Target, endoribonuclease YbeY from Candidatus Woykebacteria: MFKVNCIIEPHYPVATKFLRSSVHKILDLLKMKSNTEVSVSIIGDRKMKLLNTQFASTTETTDVLSFSQIETMPASNFVDSVSSKYLYIGDIAISYPQAIKNAIKDEDLVDTAIQKLLVHGLLHLLGYDHQTPSDEMYMKKLHNNIMKELMVEEGV

Starting binder, a nanobody: QVQLVESGGGSVQPGGSLRLSCVVSGYTLSVFGVGWFRQVPGKGLEWVSGIILVLGRTYYADSVKGRFTISQDNAKNTVYLQMNSLKPEDTAMYYCAAARPTPSGRVTIAYWGKGTQVTVSS

The predicted pose of the binder on its target:
Amino acid sequence: MFKVNCIIEPHYPVATKFLRSSVHKILDLLKMKSNTEVSVSIIGDRKMKLLNTQFASTTETTDVLSFSQIETMPASNFVDSVSSKYLYIGDIAISYPQAIKNAIKDEDLVDTAIQKLLVHGLLHLLGYDHQTPSDEMYMKKLHNNIMKELMVEEGV
Amino acid sequence: QVQLVESGGGSVQPGGSLRLSCVVSGYTLSVFGVGWFRQVPGKGLEWVSGIILVLGRTYYADSVKGRFTISQDNAKNTVYLQMNSLKPEDTAMYYCAAARPTPSGRVTIAYWGKGTQVTVSS
């Protein structure tokens, strides 16, 4: 069973069940192992600006950020893997105001806009990078295929 | 330029509780997260717990889940580790450490405190 940890800022009308089921379907479509763990946060532009400033040296907000757990310290080489049941792949933060802006621009429901951002964030966490034009084209194709499957399963 | 000062260590009997504090000063806007690590003499460092400050997201090693709670007080620039149901195996020097983003978008531990001793014994 996938483990999906959700935090939603209290002002945003996003159901935890919707986020969890969307991530479960995306990970399943990507053939991830059942012991995969990921965290998703729905936040506002104030917190997103702070995060984006820390990563990109800009004061602008963005719609989604993905970041892995801390891995590059010598102390972090001590792995508590013997006692851990789950492989933690990282965090996704989504700005709800930016998801609304995307939904208006694309003429989508807000829930669909959130799902698009979830797919994008998960693909980045899993290493589907935009390193070459062919990587970018493959990632777009995979993103579109996943979105097609999500829209077919609309009644959970 | 970031400095970390731990406090709250001491001696306690098995089953007891302690609360560690990590006061973060200096250029605190660069601090993405704070973690707690511990070390038994002659052994390597073990990651214990972490928090992403902006998100409030918390993380725990399996060995301390359910017993330890990490939290923050932004007004005091302080991160806490509440340690309950302490065991002799929890005896160690405890360090807080601050993580910062790099220009490449990764996160790394950049600053360490000097540590505070926790001893759990009868």

The site on YbeY spans strands (including Asn5, Ile7, Ser41, Phe67, Ser68 and Asp91), a helical stretch from Lys47 to Phe55, and the largely looped segment from Gln69 to Asp80. Numbering is sequential along each chain, with no antibody scheme. Mutated positions always belong to the binder, and the residues they contact to the target. All structures and changes in binding here are computed, not measured.

## Step 1: P103R/I109L

Both mutations lie in CDR3. The starting design has no reliable pose, so Pro103 and Ile109 have no assignable contacts. Introduced into the binder, P103R/I109L improves predicted affinity, and both are kept. Leu109 rests on target Ala75, while Arg103 finds no steady partner. Leucine's shape may help seat the loop, though its effect is not isolated.

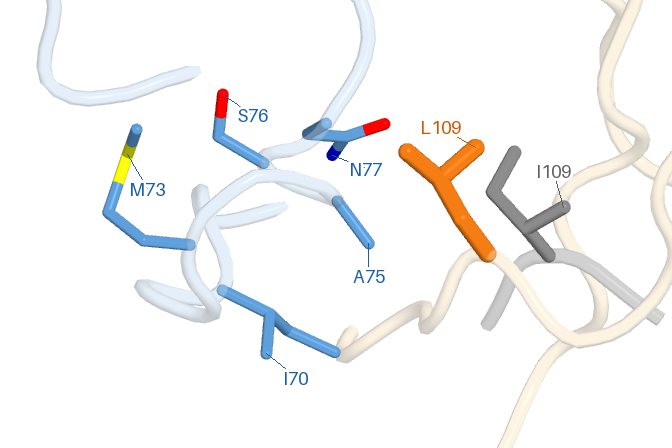
I109L near target Met73, Ala75 and Ser76, with the old side chain gray, the new one orange and target residues blue, as in all close-ups. The close-ups each come from a single predicted structure, whose polar contacts are dashed; a bond that most other predictions lack is treated as absent in the text.

## Step 2: G50R/L55A/R57D

In CDR2, Gly50 grazes target Phe78 and Leu55 packs against Ile43 and Leu51. Arg57 lies on Ile7 and Ser39, hydrogen-bonds to Ser41 and the Val40 backbone, and forms a salt bridge with Asp91. In the G50R/L55A/R57D variant, the modelled hold on the target is far weaker, and the mutations are dropped. No clear pose remains. Plausibly, aspartate repels Asp91, alanine loses hydrophobic contact, or Arg50 crowds the interface.

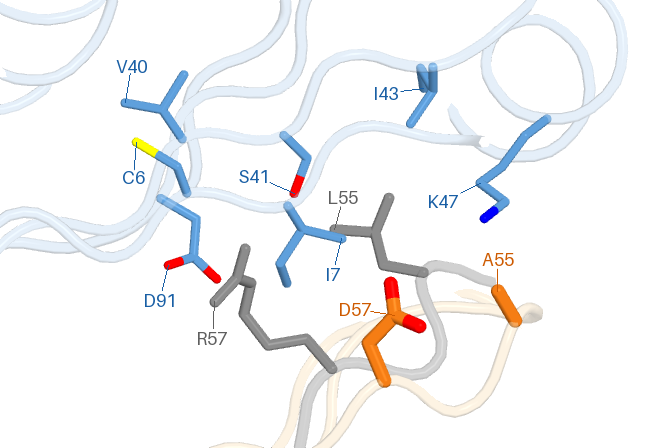
R57D and L55A beside target Ile7, Ser41, Ile43 and Asp91.

## Step 3: I52T/R57K/G105R

Ile52 in CDR2 brushes target Asp91, Arg57's salt-bridge partner, and Gly105 in CDR3 shares a backbone hydrogen bond with Ser68. For the binder carrying I52T/R57K/G105R, predicted association is strongly disfavored relative to the best design so far, which stands. The pose is uncertain. Lysine preserves the charge at 57, so charge alone appears insufficient, although either other mutation could be responsible.

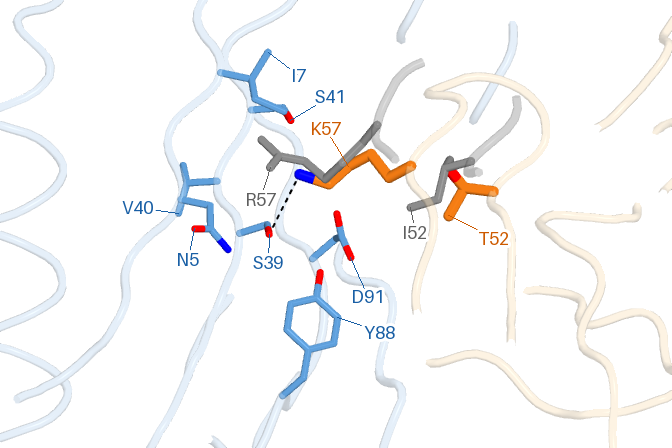
R57K and I52T near target Ser39, Ser41 and Asp91.

## Step 4: F32L/S104G

Phe32 in CDR1 packs against target Phe55 and Phe67, while Ser104 in CDR3 just reaches His124. Incorporating F32L/S104G is predicted to reduce affinity, so neither is kept. The binder cannot be placed confidently. Leucine may fill the aromatic cluster less well, and glycine may loosen CDR3.

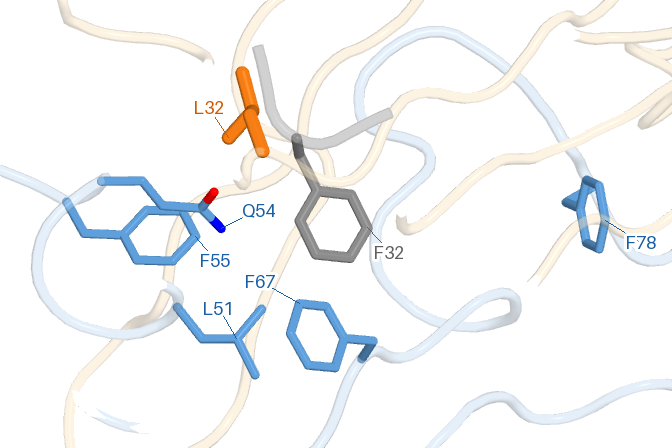
F32L beside target Leu51, Phe55 and Phe67.

## Step 5: L29T/Y59L

Leu29 in CDR1 hydrogen-bonds through its backbone to target Gln54. Tyr59 in CDR2 packs on Tyr88 and hydrogen-bonds to it and Asp91. Introduced together, L29T/Y59L gives better computed affinity and is carried forward.

Thr29 keeps the backbone bond, and Leu59 keeps only the Tyr88 packing. The pose shifts: Ile52 now packs on target Asp91, and Arg57 gains packing on Asn5 and a hydrogen bond to Ser39. The smaller residue at 59 may let CDR2 settle against the strands.

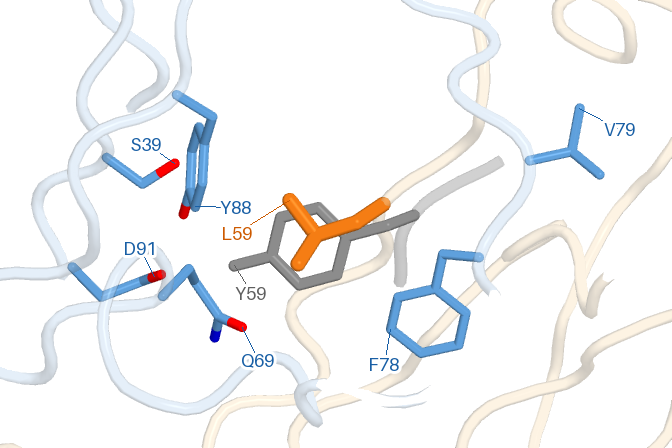
Y59L near target Ser39, Tyr88 and Asp91.

## Step 6: G56E/G105K/R106K

Gly56 in CDR2 skims target Ile7. In CDR3, Gly105 bonds to the Ser68 backbone and Arg106 forms a salt bridge with Glu71. In the G56E/G105K/R106K variant, the predicted hold is stronger, making it the best design so far.

Glu56 pairs with target Lys47, Lys105 adds packing on Leu65 while retaining the backbone bond, and Lys106 lies on Ser68. As the pose shifts, Leu55 gains Phe67 and Ile52 loses its Asp91 packing. The new charge pair is a plausible contributor.

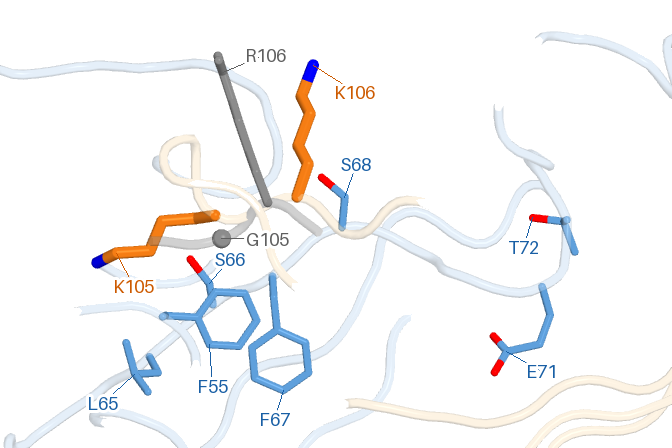
G105K and R106K near target Leu65, Ser68 and Glu71.

## Step 7: R57M/P101A/K105G

Arg57 packs on target Asn5, Ile7 and Ser39, amid hydrogen bonds and its Asp91 salt bridge. In CDR3, Pro101 sits on Gln54 and Phe55, and Lys105 contacts Leu65 and Ser68. For the binder carrying R57M/P101A/K105G, modelled association is favored over the best design so far, and all three are kept.

Met57 retains the packing without the polar bonds, Ala101 meets target Phe55 and Phe67, and Gly105 still bonds to Ser68. Ile52 regains Asp91, and Val107 gains Phe67 and Gln69. CDR1 loses the backbone bonds from Thr29 and Val31 to Gln54, and Phe32's packing on Leu51. Methionine may fill the space without the cost of burying a charge, or the gain may come from CDR3 fitting better.

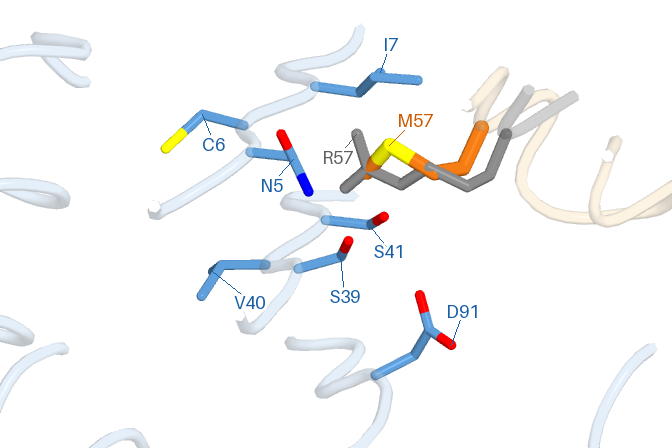
R57M against target Asn5, Ile7, Ser39 and Asp91.

## Step 8: V34P/G105S/V107N

Val34 in CDR1 lightly touches target Phe78. Gly105 and Val107 both bond to the Ser68 backbone, and Val107 packs on Phe67 and Gln69. Incorporating V34P/G105S/V107N sharply reduces predicted affinity, and the set is discarded. No dependable pose emerges. Asparagine may suit Phe67 poorly, and proline may distort the binder's strand.

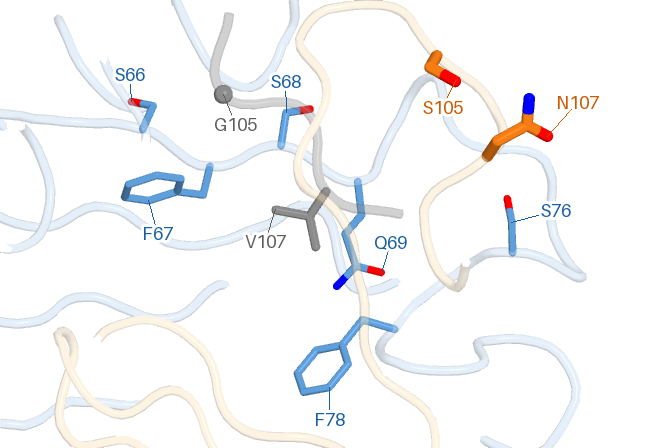
V107N and G105S, overlaid on the earlier pose near target Phe67, Ser68 and Gln69.

## Step 9: L55V/L59S/T108Y

Leu55 packs on target Ser41, Ile43 and Leu51, and Leu59 on Asn5 and Tyr88. Thr108 in CDR3 grazes Thr72 and Ser76. Introduced into the binder, L55V/L59S/T108Y severely compromises computed affinity and is not kept. The pose is unresolved. Shortening both leucines probably leaves gaps, though the bulky tyrosine could also interfere.

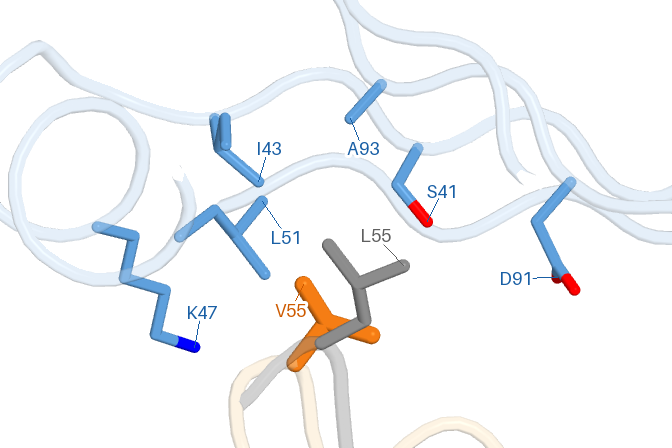
L55V, overlaid on the earlier pose beside target Ser41, Ile43 and Leu51.

## Step 10: G35V/V107L

Gly35 in CDR1 brushes target Phe78, while Val107 contacts Phe67, Gln69 and the Ser68 backbone. In the G35V/V107L variant, the predicted hold is much weaker, so both are dropped. Val35 packs on Phe78, and Leu107 keeps Phe67 and the backbone bond but packs on Ser68 instead of Gln69. These contacts do not explain so large a loss.

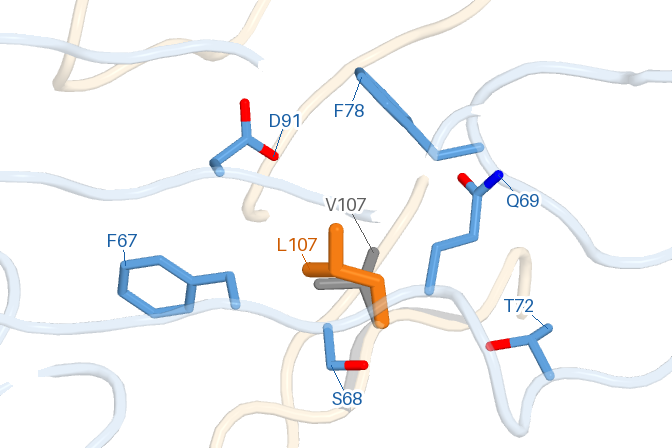
V107L among target Phe67, Ser68, Gln69 and Phe78.

## Step 11: G35L/E56D/L59D

Gly35 sits at the edge of target Phe78, Glu56 pairs with Lys47, and Leu59 rests on Asn5 and Tyr88. For the binder carrying G35L/E56D/L59D, modelled association falls far below that of the best design so far, which is retained. No pose is convincing. Asp56 may not reach Lys47, Asp59 gives up nonpolar packing, and position 35 may have little room for leucine or valine.

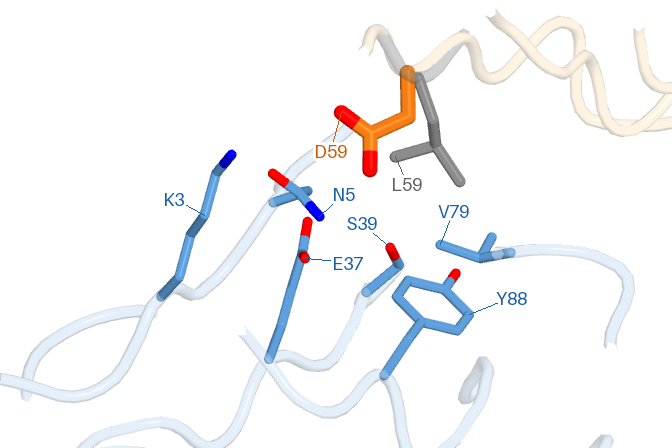
L59D, overlaid on the earlier pose near target Asn5, Glu37 and Tyr88.

## Step 12: S30T/V54S/G105H

Ser30 in CDR1 skims target Phe55, Val54 in CDR2 packs on Lys47, Leu50 and Leu51, and Gly105 bonds to Ser68. Incorporating S30T/V54S/G105H is expected to cut affinity greatly, and none is kept. The binder has no settled placement. Serine likely makes a poor partner for the helix's leucines, though the other mutations may contribute.

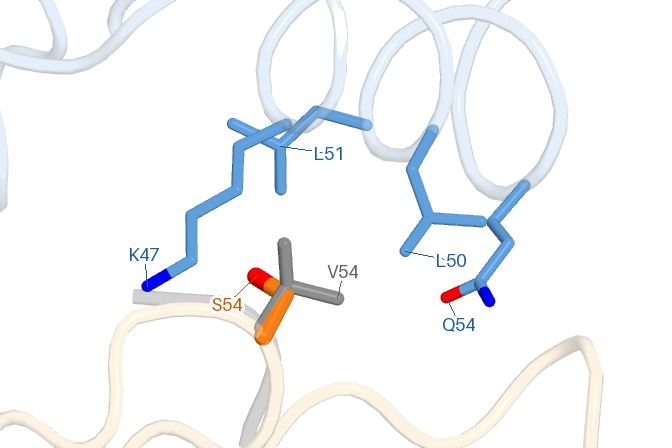
V54S, overlaid on the earlier pose against target Lys47, Leu50 and Leu51.

## Step 13: S30F/E56Q/T102F

Ser30 and CDR3's Thr102 make only glancing contact with target Phe55, and Glu56 pairs with Lys47. Introduced together, S30F/E56Q/T102F gives much poorer predicted affinity and is set aside. The pose is again uncertain. Neutral glutamine cannot form the salt bridge, and two added rings may crowd Phe55.

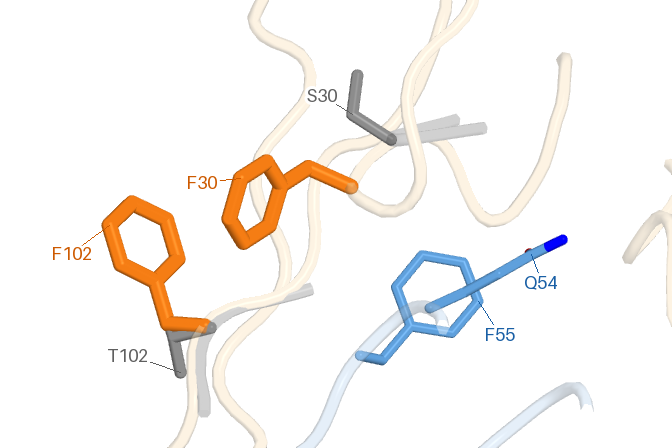
S30F and T102F, overlaid on the earlier pose near target Gln54 and Phe55.

## Step 14: F32L/V54A/T108G

Phe32 lies against target Phe55 and Phe67, Val54 against Lys47, Leu50 and Leu51, and Thr108 just touches Thr72 and Ser76. In the F32L/V54A/T108G variant, the computed hold is far weaker, so the mutations are discarded. No reliable pose is found. All three remove bulk, and the losses at 32 and 54 probably thin the hydrophobic packing, echoing steps 4 and 12.

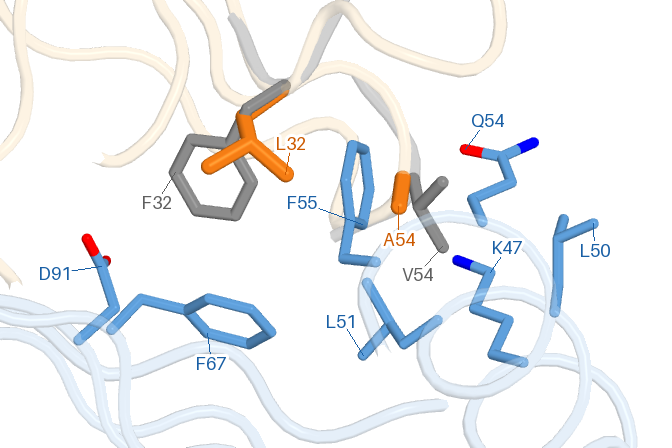
V54A and F32L, overlaid on the earlier pose beside target Leu50, Leu51, Phe55 and Phe67.

## Step 15: T29L/L109I

These mutations restore two starting residues. Thr29 grazes target Gln54 and Phe55, while Leu109 packs on Ser76, Asn77 and Phe78 and bonds to the Ser76 backbone. For the binder carrying T29L/L109I, predicted association is heavily disfavored, and the best design so far stays.

Leu29 recovers the backbone bond to target Gln54, but Ile109 packs on Met73 instead of leucine's partners. The pose shifts, and framework Trp47 loses its hydrogen bond to the Phe78 backbone and its packing on Val79 and Asp80. Isoleucine's branching near the backbone may upset the fit along this loop, consistent with step 1.

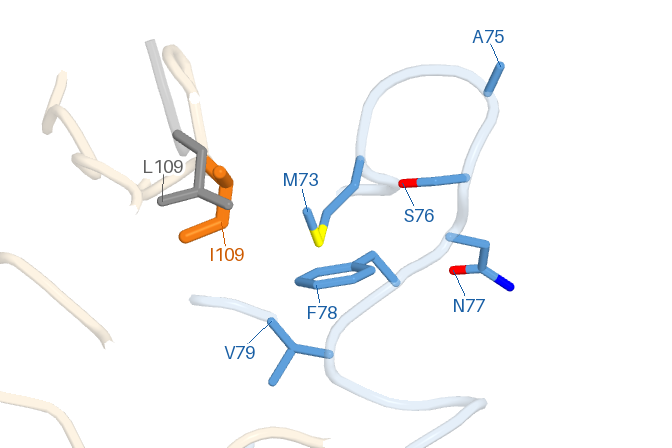
L109I near target Met73, Ser76, Asn77 and Phe78.

## Step 16: G33Y/K106I/V107A

Gly33 in CDR1 brushes target Phe78, Lys106 now packs and forms a salt bridge with Glu71, and Val107 contacts Phe67, Ser68 and Gln69. Incorporating G33Y/K106I/V107A markedly reduces modelled affinity, and the set is dropped. No clear pose survives. Ile106 cannot pair with Glu71, Ala107 offers less packing surface, and Tyr33 may be too large.

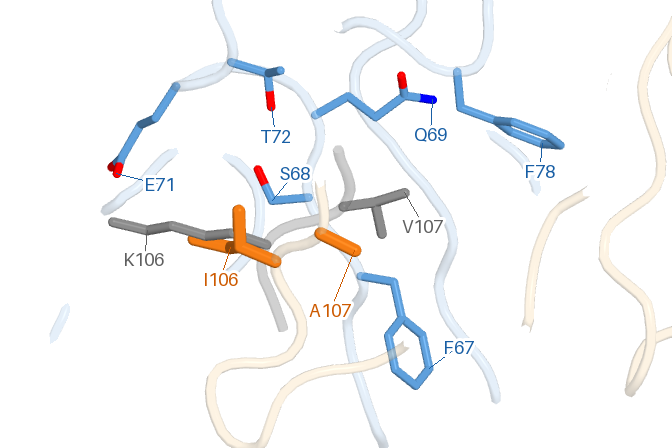
V107A and K106I, overlaid on the earlier pose near target Phe67, Gln69 and Glu71.

## The resulting design

The best design overall comes from step 7 and carries L29T/G56E/R57M/Y59L/P101A/P103R/R106K/I109L. Its interface is confidently modelled, and its predicted binding is far better than the start's.

Final sequence: QVQLVESGGGSVQPGGSLRLSCVVSGYTTSVFGVGWFRQVPGKGLEWVSGIILVLEMTLYADSVKGRFTISQDNAKNTVYLQMNSLKPEDTAMYYCAAARATRSGKVTLAYWGKGTQVTVSS

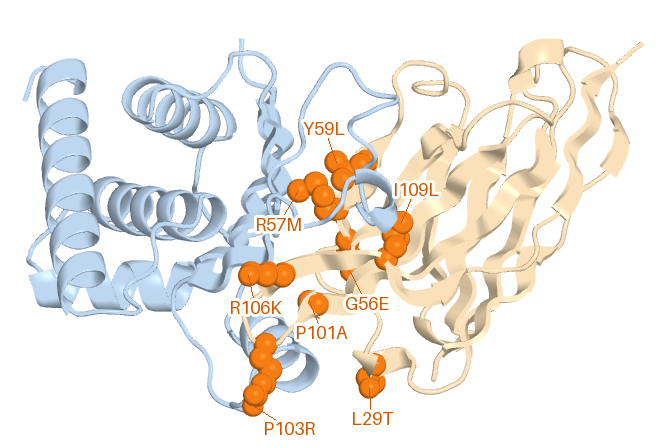
The whole final complex, with the target pale blue, the binder pale orange and side chains that differ from the start as orange spheres.

## What YbeY wants from a binder

Because mutations always came in groups, single-position preferences are inferences. The predictions favor closely fitted nonpolar side chains: binder Phe32 and Ala101 against target Phe55 and Phe67, Val54 and Leu55 against the patch around Leu51, and Met57 and Leu59 across the strands near Asn5.

They also favor backbone hydrogen bonds from binder Gly105 and Val107 to target Ser68, with valine packing on Phe67. Binder Leu109 and Trp47 hold the target's Ser76 to Asp80 segment. Two salt bridges complete the interface, binder Glu56 to target Lys47 and binder Lys106 to target Glu71. Binder Lys65 sits near target Lys3, an untested like-charge pairing.

The predictions argue against smaller or polar residues at binder positions 32, 54, 55 and 107, serine or aspartate at 59, aspartate or lysine at 57, and disrupting either salt bridge. They also disfavor added bulk at glycines 33, 35 and 50, near target Phe78. Even the conservative V107L and L109I appear in variants predicted to bind far worse, suggesting that shape matters alongside hydrophobicity.